The single-stranded DNA-binding protein of an Acidobacteriota bacterium poses a mixed chemical problem. Proteins of this family bind single-stranded DNA, and the site considered here is a sheet of strands on which valine and tryptophan lie among lysines and arginines, with a few acids between them and flexible loops at the edge. A binder must cover the greasy patches, answer the positive charge and satisfy the polar groups, all at once. The starting point was a small helical protein whose second and third helices face the target. Structures and binding effects alike were computed, not measured; they are plausible, but remain predictions.

Target, single-stranded DNA-binding protein: MAKSVNKVILVGNVGQDPEVKYTPSGVPVARVSLATNERFKDGNDQWQDRTEWHSIVAWQRLAEIVGEYVRKGTKLYIEGKLQTTSWQDRQSGEKKYRTEIVARDLVLLGSRENGQNAAAQAAGHGSDTEPAPAVVDDDIPF

Starting binder: GVEDFSGFTLSELREAYRRAMEELREAGGDEAARKRVMAALDRIIAAAAKLDDSDEVDELMSNIYFVLEEEYLQ

In silico complex, binder last:
């Protein structure tokens, strides 16, 4: 039986300063709104821009890194997976769904933060390297 | 008593989550029952956070967090 793949890879800019929240027992979580832009020609030979907004969730150590280093406008490289959560809305009683990207790794790219190289300080699951081209992902078998 | 999920396996935490969600549905508008369930969910996510990282742990934590967020993190 073939393996499934659930992998998201994005490079984009943060749309708003992230907030780090804590559960009552102290588990940190951060949400990041990340914009990616595409350009294409329409039927009138005119370039159009399309912005896609991505909701990214970071837990624990990644959440703390987000809170410390990530601001509106920060350029990020993200590796993660799609996850859909369902719940029953308290007020309407309807079943609701939300799809988010759970971050496994992140790298700060091209930051203007006080001239510091924040990318060298980014930590993720097993990634300490600079944002090398994502060439490695092209070579990963599934 | 106070529920302490320390030492629970992922399978045990998933079962605890399932029971908590059933209790939440049964609670309806009973605010005291809802608060007790939310406290249990918070302890479950805290225990899950201590497990080795995996897709299954992330899924459980996200499911619980969303419920907690709707109830009191917003």
């Amino acid at each position: 039986m073939a393996k499934s793949v659930n992998k998201v890879i994005l490079v984009g800019n943060v749309g708003q300063d992230p907030e780090v929240k804590y559960t009552p027992s102290g588990v940190p979580v951060a949400r990041v709104s990340l914009a990616t832009n595409e350009r294409f020609k329409d039927g009138n030979d005119q370039w159009q821009d399309r912005t896609e907004w991505h909701s990214i969730v970071a837990w624990q150590r990644l959440a703390e890194i987000v809170g410390e280093y990530v601001r509106k406008g920060t350029k990020l490289y993200i590796e993660g997976k799609l996850q859909t959560t369902s719940w029953q809305d308290r007020q309407s009683g309807e079943k609701k769904y939300r799809t988010e990207i759970v971050a496994r790794d992140l790298v700060l790219l091209g930051s203007r933060e006080n001239g510091q190289n924040a990318a060298a300080q980014a930590a993720g699951h097993g990634s300490d390297t600079e944002p090398a081209p994502a060439v490695v992902d092209d070579d990963i078998p599934f | 008593g106070v529920e302490d999920f320390s030492g629970f396996t992922l399978s045990e935490l998933r079962e605890a989550y399932r029971r908590a969600m059933e209790e939440l549905r049964e609670a309806g508008g009973d605010e005291a029952a809802r608060k007790r369930v939310m406290a249990a969910l918070d302890r479950i996510i805290a225990a899950a956070a201590k497990l080795d990282d995996s897709d299954e742990v992330d899924e459980l934590m996200s499911n619980i967090y969303f419920v907690l967020e709707e109830e009191y993190l917003q």

At the start, the binder's Tyr65 and Ile45 covered target Trp59, Asp42 bonded to target Ser25, and several binder acids faced target arginines. Each substitution below was made in the best design up to that point, called the working design.

**Design 1: A49L**

Ala49, in helix 2 of the binder, lay against target Val27, and its backbone hydrogen-bonded to target Gln60. A49L put a larger greasy side chain there. Predicted target affinity was far lower than that of the working design, which stayed unchanged. The model found no reliable placement for the variant. Leucine was probably too bulky for the space alanine had filled.

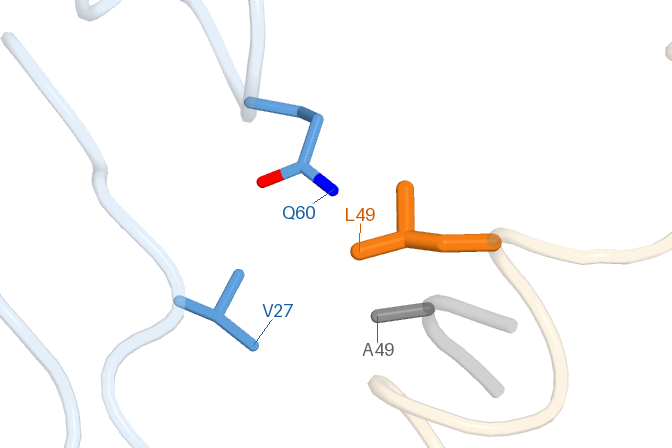
Close-up of A49L with target Val27 and Gln60; the old side chain is gray, the new one orange and the target's residues blue. Here and below, any dashes link polar atoms that lie close in one sampled model; the text counts only contacts that most of the models share.

**Design 2: I45Y + S62Y**

Ile45, in helix 2, sat against target Thr23 and Trp59; Ser62, in helix 3, hydrogen-bonded to target Gln83. Both became tyrosine. Applied to this binder, the pair was predicted to be strongly detrimental to binding, and it was set aside. No dependable pose emerged. Two large rings may have overfilled the interface, but the design does not show which one mattered.

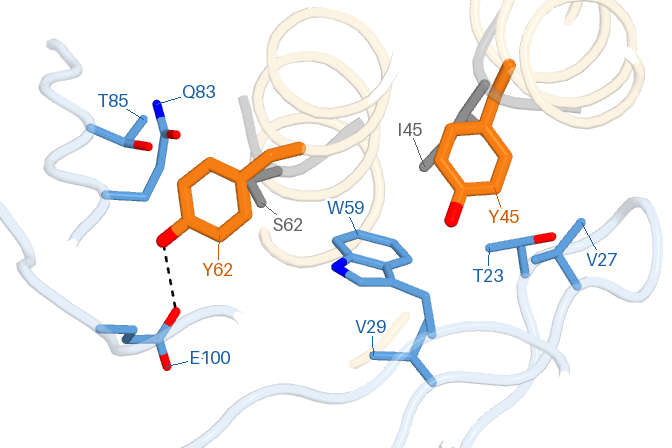
Close-up of I45Y + S62Y with target Thr23, Val27, Val29, Trp59, Gln83, Thr85 and Glu100.

**Design 3: D58H**

Asp58, in helix 3, touched target Val102 and formed a salt bridge with target Arg104. D58H exchanged the acid for an imidazole ring. The predicted effect was neutral for binding, and the working design was retained. His58 kept the contact with Val102 but lost the salt bridge. That charge pair therefore seems to have contributed little.

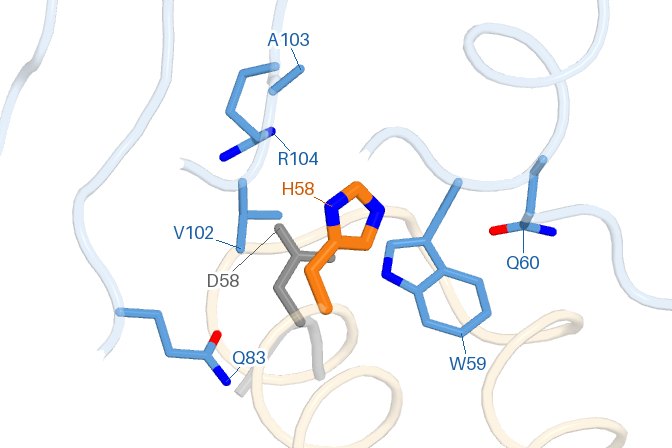
Close-up of D58H with target Trp59, Gln60, Gln83, Val102, Ala103 and Arg104.

**Design 4: N63R**

Asn63, in helix 3, hydrogen-bonded to target Thr85 and rested against it. N63R brought in a longer, positively charged side chain. Upon this substitution, the complex was predicted to form more readily, and N63R was carried forward. The arginine side chain now lay along target Gln83 and hydrogen-bonded to the backbone of target Thr84. Elsewhere, Ile45 gained contact with target Val27, while Ser62 lost its bond to Gln83. Arginine's greater reach is a likely reason for the gain.

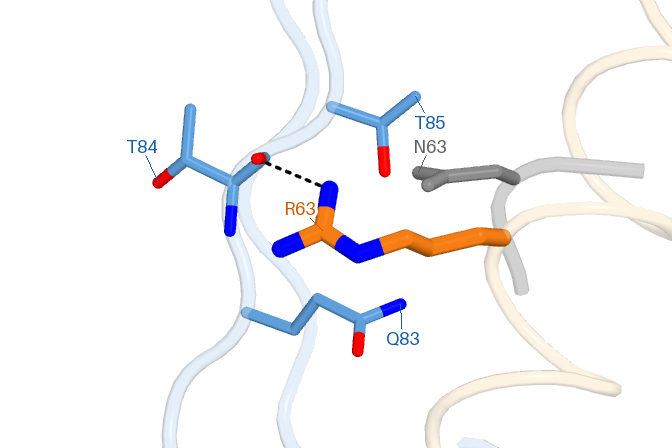
Close-up of N63R with target Gln83, Thr84 and Thr85.

**Design 5: D42P + E70Q**

Asp42, in helix 2, lay against target Pro24 and Ser25, its side chain hydrogen-bonding to both the side chain and the backbone of Ser25. Glu70, in helix 3, touched target Trp87 and paired with target Arg98, though near the like charge of target Asp89. With D42P + E70Q, the binder was expected to bind far less avidly than the working design, which was kept. The predicted pose was unreliable. Proline cannot make the side-chain bonds of aspartate and fits poorly within a helix, a probable handicap, but the share of E70Q is unknown.

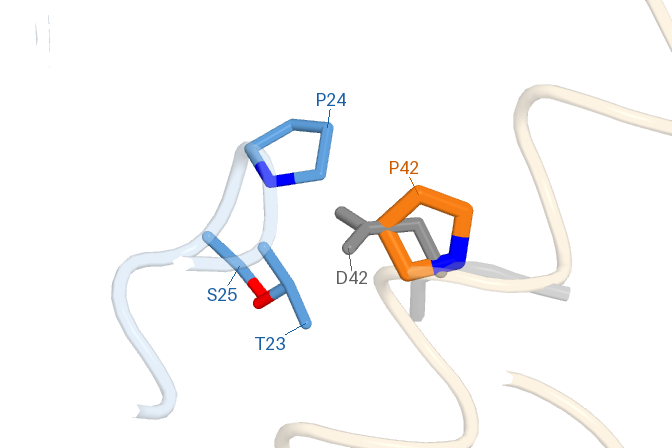
Close-up of D42P, laid onto the earlier design's pose, with target Thr23, Pro24 and Ser25.

**Design 6: Y65S**

Tyr65, in helix 3, spread over target Thr23, Val29, Arg31 and Trp59. Y65S replaced its ring with a small polar group. Predicted affinity for the target fell far below that of the working design, which stood. The model no longer placed the binder with confidence. Serine is too small to cover this surface, which probably left the greasy centre of the site exposed.

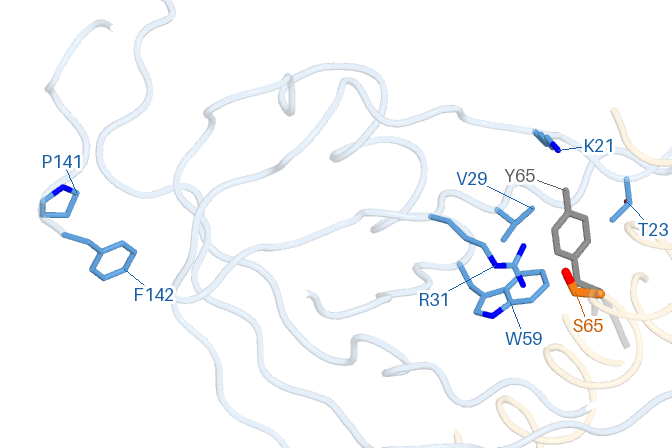
Close-up of Y65S with target Lys21, Thr23, Val29, Arg31, Trp59, Pro141 and Phe142.

**Design 7: D42E + A49N**

Asp42 still held target Ser25 through side-chain hydrogen bonds, and Ala49 still rested on target Val27. D42E kept the charge on a longer side chain; A49N put a polar amide beside the valine. Together they were predicted to be strongly detrimental to binding, and neither was adopted. Again, no trustworthy pose resulted. An amide is a poor match for valine, which may explain part of the loss, but the two effects cannot be separated.

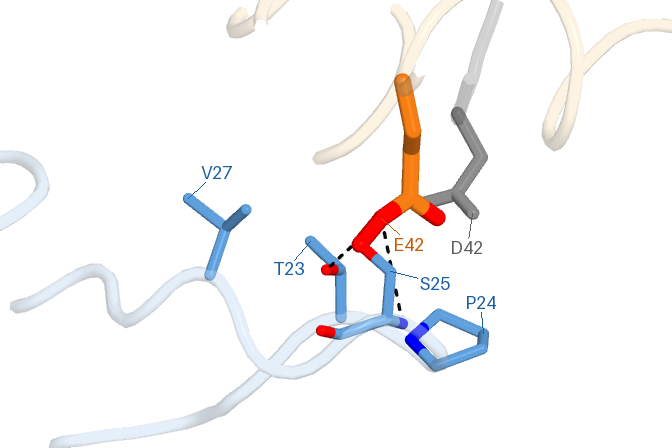
Close-up of D42E with target Thr23, Pro24, Ser25 and Val27.

**Design 8: F66N**

Phe66, in helix 3, lay against target Thr85, Trp87 and Arg98. F66N exchanged the greasy ring for a compact amide. The predicted effect was favorable for binding, and F66N joined the working design. Asn66 hydrogen-bonded to target Arg31, Thr85, Arg98 and Glu100 while still touching Thr85 and Trp87. The gain probably reflects a better match in polarity, since these neighbours are mostly charged or polar.

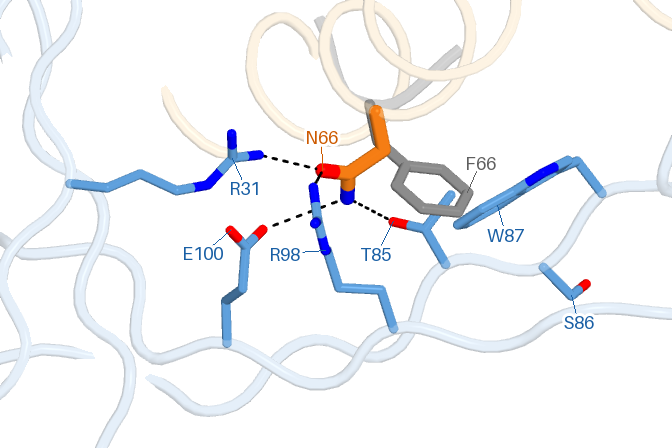
Close-up of F66N with target Arg31, Thr85, Ser86, Trp87, Arg98 and Glu100.

**Design 9: D58A**

In the working design, Asp58 now leaned on target Trp59. D58A cut this side chain back to a methyl group. The complex was predicted to form as readily as before, and the working design did not change. Ala58 made only slight contact with target Trp59, Val102 and Arg104, while the backbone of Ala49 regained its hydrogen bond to target Gln60. As with D58H, the acid appears dispensable here.

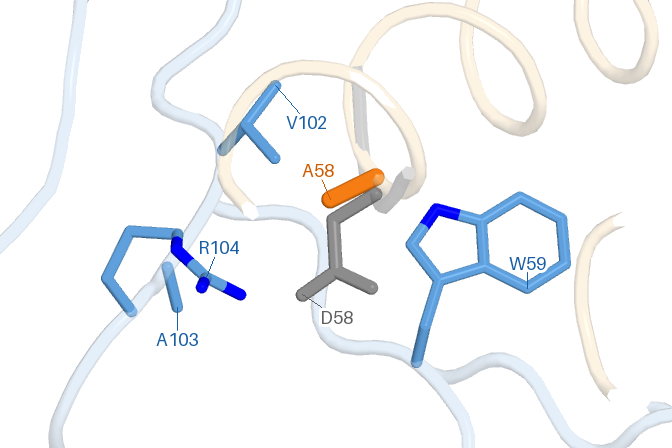
Close-up of D58A with target Trp59, Val102, Ala103 and Arg104.

**Design 10: A49G**

Ala49 touched target Val27 through its single methyl group. A49G removed that group. The binder was expected to bind less avidly than the working design, a plain loss though not a drastic one, and the alanine was kept. Gly49 did make a backbone hydrogen bond to target Gln60, but contact with Val27 was gone. The missing methyl group is the likely cause.

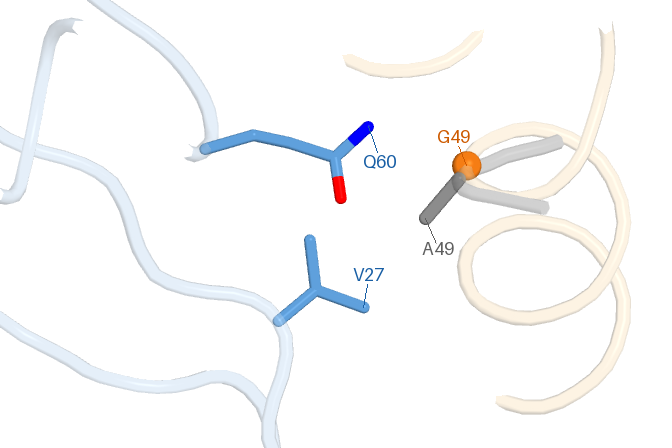
Close-up of A49G with target Val27 and Gln60.

**Design 11: D58N + S62N**

Asp58 leaned on target Trp59, and Ser62 hydrogen-bonded to the same residue. Both became asparagine. Predicted target affinity was higher than that of the working design, and both substitutions were carried forward. Asn62 reached target Val57, Trp59 and Val102, with hydrogen bonds to Trp59, Gln83 and Glu100; Asn58 made only glancing contact. Arg63 lost its bond to the backbone of target Thr84. The new contacts suggest that position 62 mattered more, but no design tested the two apart.

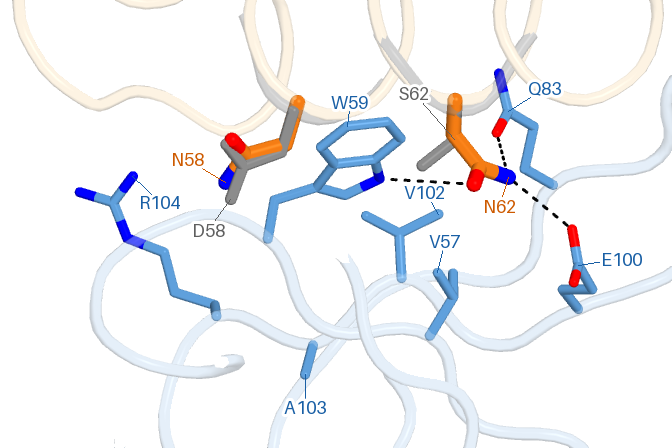
Close-up of D58N + S62N with target Val57, Trp59, Gln83, Glu100, Val102, Ala103 and Arg104.

**Design 12: A46V + E69G**

Ala46, in helix 2, lightly brushed target Ser25 and Val27. Glu69, in helix 3, formed salt bridges with target Lys21, Arg31 and Arg98. Applied to this binder, A46V + E69G was predicted to be strongly detrimental to binding, and the working design stayed in place. The model gave no secure pose. Glycine cannot replace the lost negative charge, a likely contributor, although A46V was never tested alone.

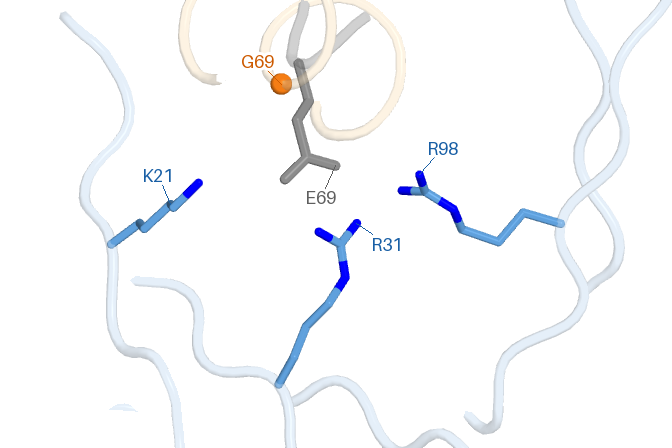
Close-up of E69G, laid onto the earlier design's pose, with target Lys21, Arg31 and Arg98.

**Design 13: E71W**

Glu71, near the end of helix 3, rested against target Arg90 and formed a salt bridge with it. E71W replaced the charge with a broad aromatic ring. The predicted effect was neutral for binding, so the substitution was not adopted. Trp71 still covered Arg90 and added a backbone hydrogen bond to it, while the binder's Arg34 lost its contact there. Aromatic contact with arginine may have offset the lost charge pair.

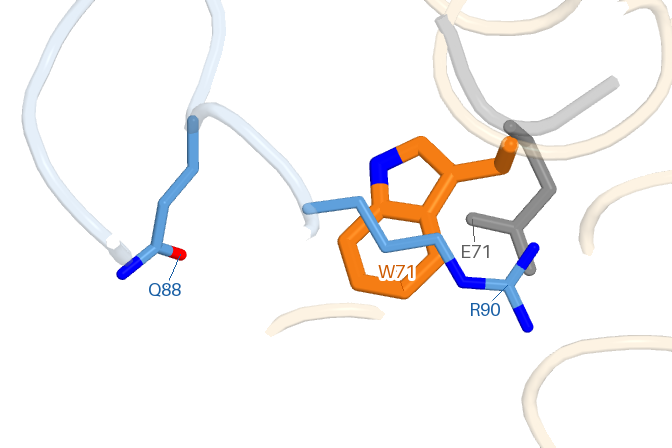
Close-up of E71W with target Gln88 and Arg90.

**Design 14: R34K + E71Q**

Arg34, in helix 2, lay against target Arg90 despite their like charges, and Glu71 paired with the same residue. Upon R34K + E71Q, the complex was predicted to form as readily as with the working design, which was retained. Lys34 remained near Arg90 without resting on it; Gln71 kept its contact but lost the salt bridge. This edge of the site seems tolerant of modest changes in charge.

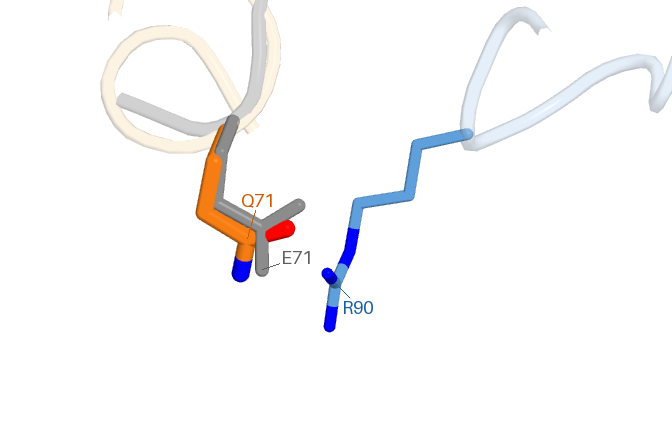
Close-up of E71Q with target Arg90.

**Design 15: Y65F**

Tyr65 still covered target Thr23, Val29, Arg31 and Trp59. Y65F removed only its hydroxyl group. The binder was expected to bind as avidly as the working design, and tyrosine was kept. Phe65 held all four contacts and added target Lys21. Set beside Y65S, this suggests that the ring matters and the hydroxyl does not.

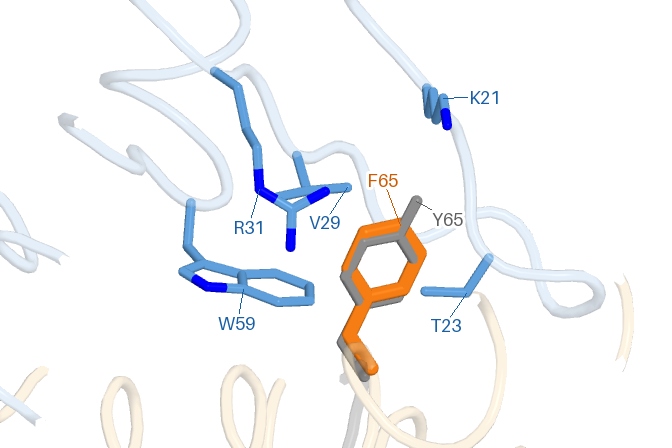
Close-up of Y65F with target Lys21, Thr23, Val29, Arg31 and Trp59.

**Design 16: D53N**

Asp53, in the loop before helix 3, formed a salt bridge with target Arg104. D53N kept the size but removed the charge. Predicted target affinity was similar to that of the working design, which stood. Asn53 held no lasting contact with the target. The binder's Asp55 also paired with Arg104, which may be why the loss was tolerated.

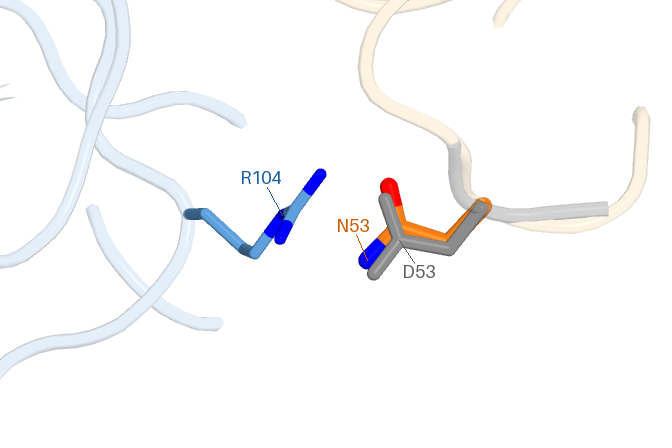
Close-up of D53N with target Arg104.

**Design 17: N66H + E71N**

Asn66 hydrogen-bonded to target Arg31, Thr85, Arg98 and Glu100 and touched Trp87; Glu71 paired with target Arg90. Applied to this binder, N66H + E71N was predicted to be neutral for binding and was not carried forward. His66 touched Thr85 and Arg98 and kept a hydrogen bond to Glu100, while Asn71 only grazed Arg90. Glu69 also lost its salt bridges with target Lys21 and Arg98. The contacts alone do not explain why so many losses cost so little.

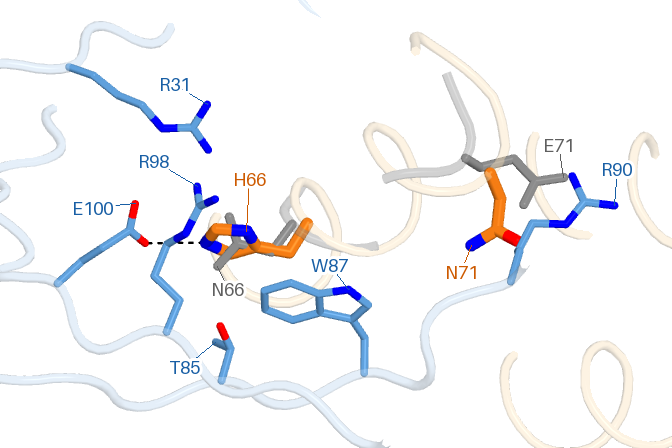
Close-up of N66H + E71N with target Arg31, Thr85, Trp87, Arg90, Arg98 and Glu100.

**Design 18: E31L**

Glu31, in helix 2, formed a salt bridge with target Arg90. E31L replaced the acid with a greasy side chain. The predicted effect was neutral for binding, and glutamate was kept. Leu31 made only faint contact with Arg90. Glu71 still faced that arginine, so the second charge pair was probably redundant.

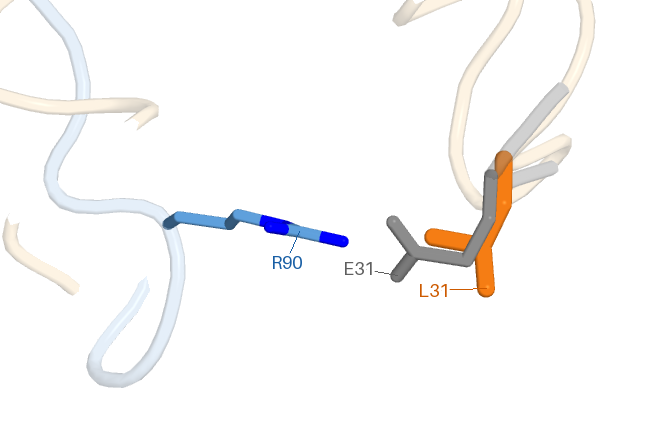
Close-up of E31L with target Arg90.

**The final design and its lessons**

The best design overall was the one reached with D58N + S62N, which also carried N63R and F66N. Its predicted gain over the starting binder was large, and its modelled interface was confident. Whether it binds in reality is unknown.

Final binder: GVEDFSGFTLSELREAYRRAMEELREAGGDEAARKRVMAALDRIIAAAAKLDDSDEVNELMNRIYNVLEEEYLQ

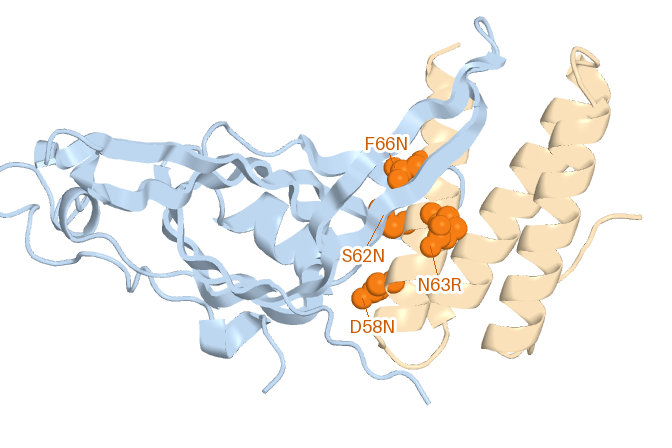
The whole final complex, with the target pale blue, the binder pale orange and the side chains that differ from the start shown as orange spheres.

For this target, the predictions favor an aromatic ring at binder position 65, over target Val29, Arg31 and Trp59: tyrosine and phenylalanine served equally, and serine failed badly. Position 49 calls for alanine, since glycine was worse and leucine much worse beside target Val27. Position 66 favors a compact polar side chain over phenylalanine, and position 63 favors arginine over asparagine. Asparagine at position 62 looks valuable for its many contacts, though it arrived together with D58N.

Other lessons are less certain because substitutions were paired. Keeping Asp42 at target Ser25, Glu69 among the target's basic residues and Ile45 near Trp59 appears prudent, but no design isolated any of them. The rim is more forgiving: single changes at positions 31, 53, 58 and 71 were neutral, so one salt bridge there seems to count for little. The predictions advise against bulk or missing contact at position 49, losing the ring at position 65, and putting a greasy ring at position 66, where the target offers polar partners.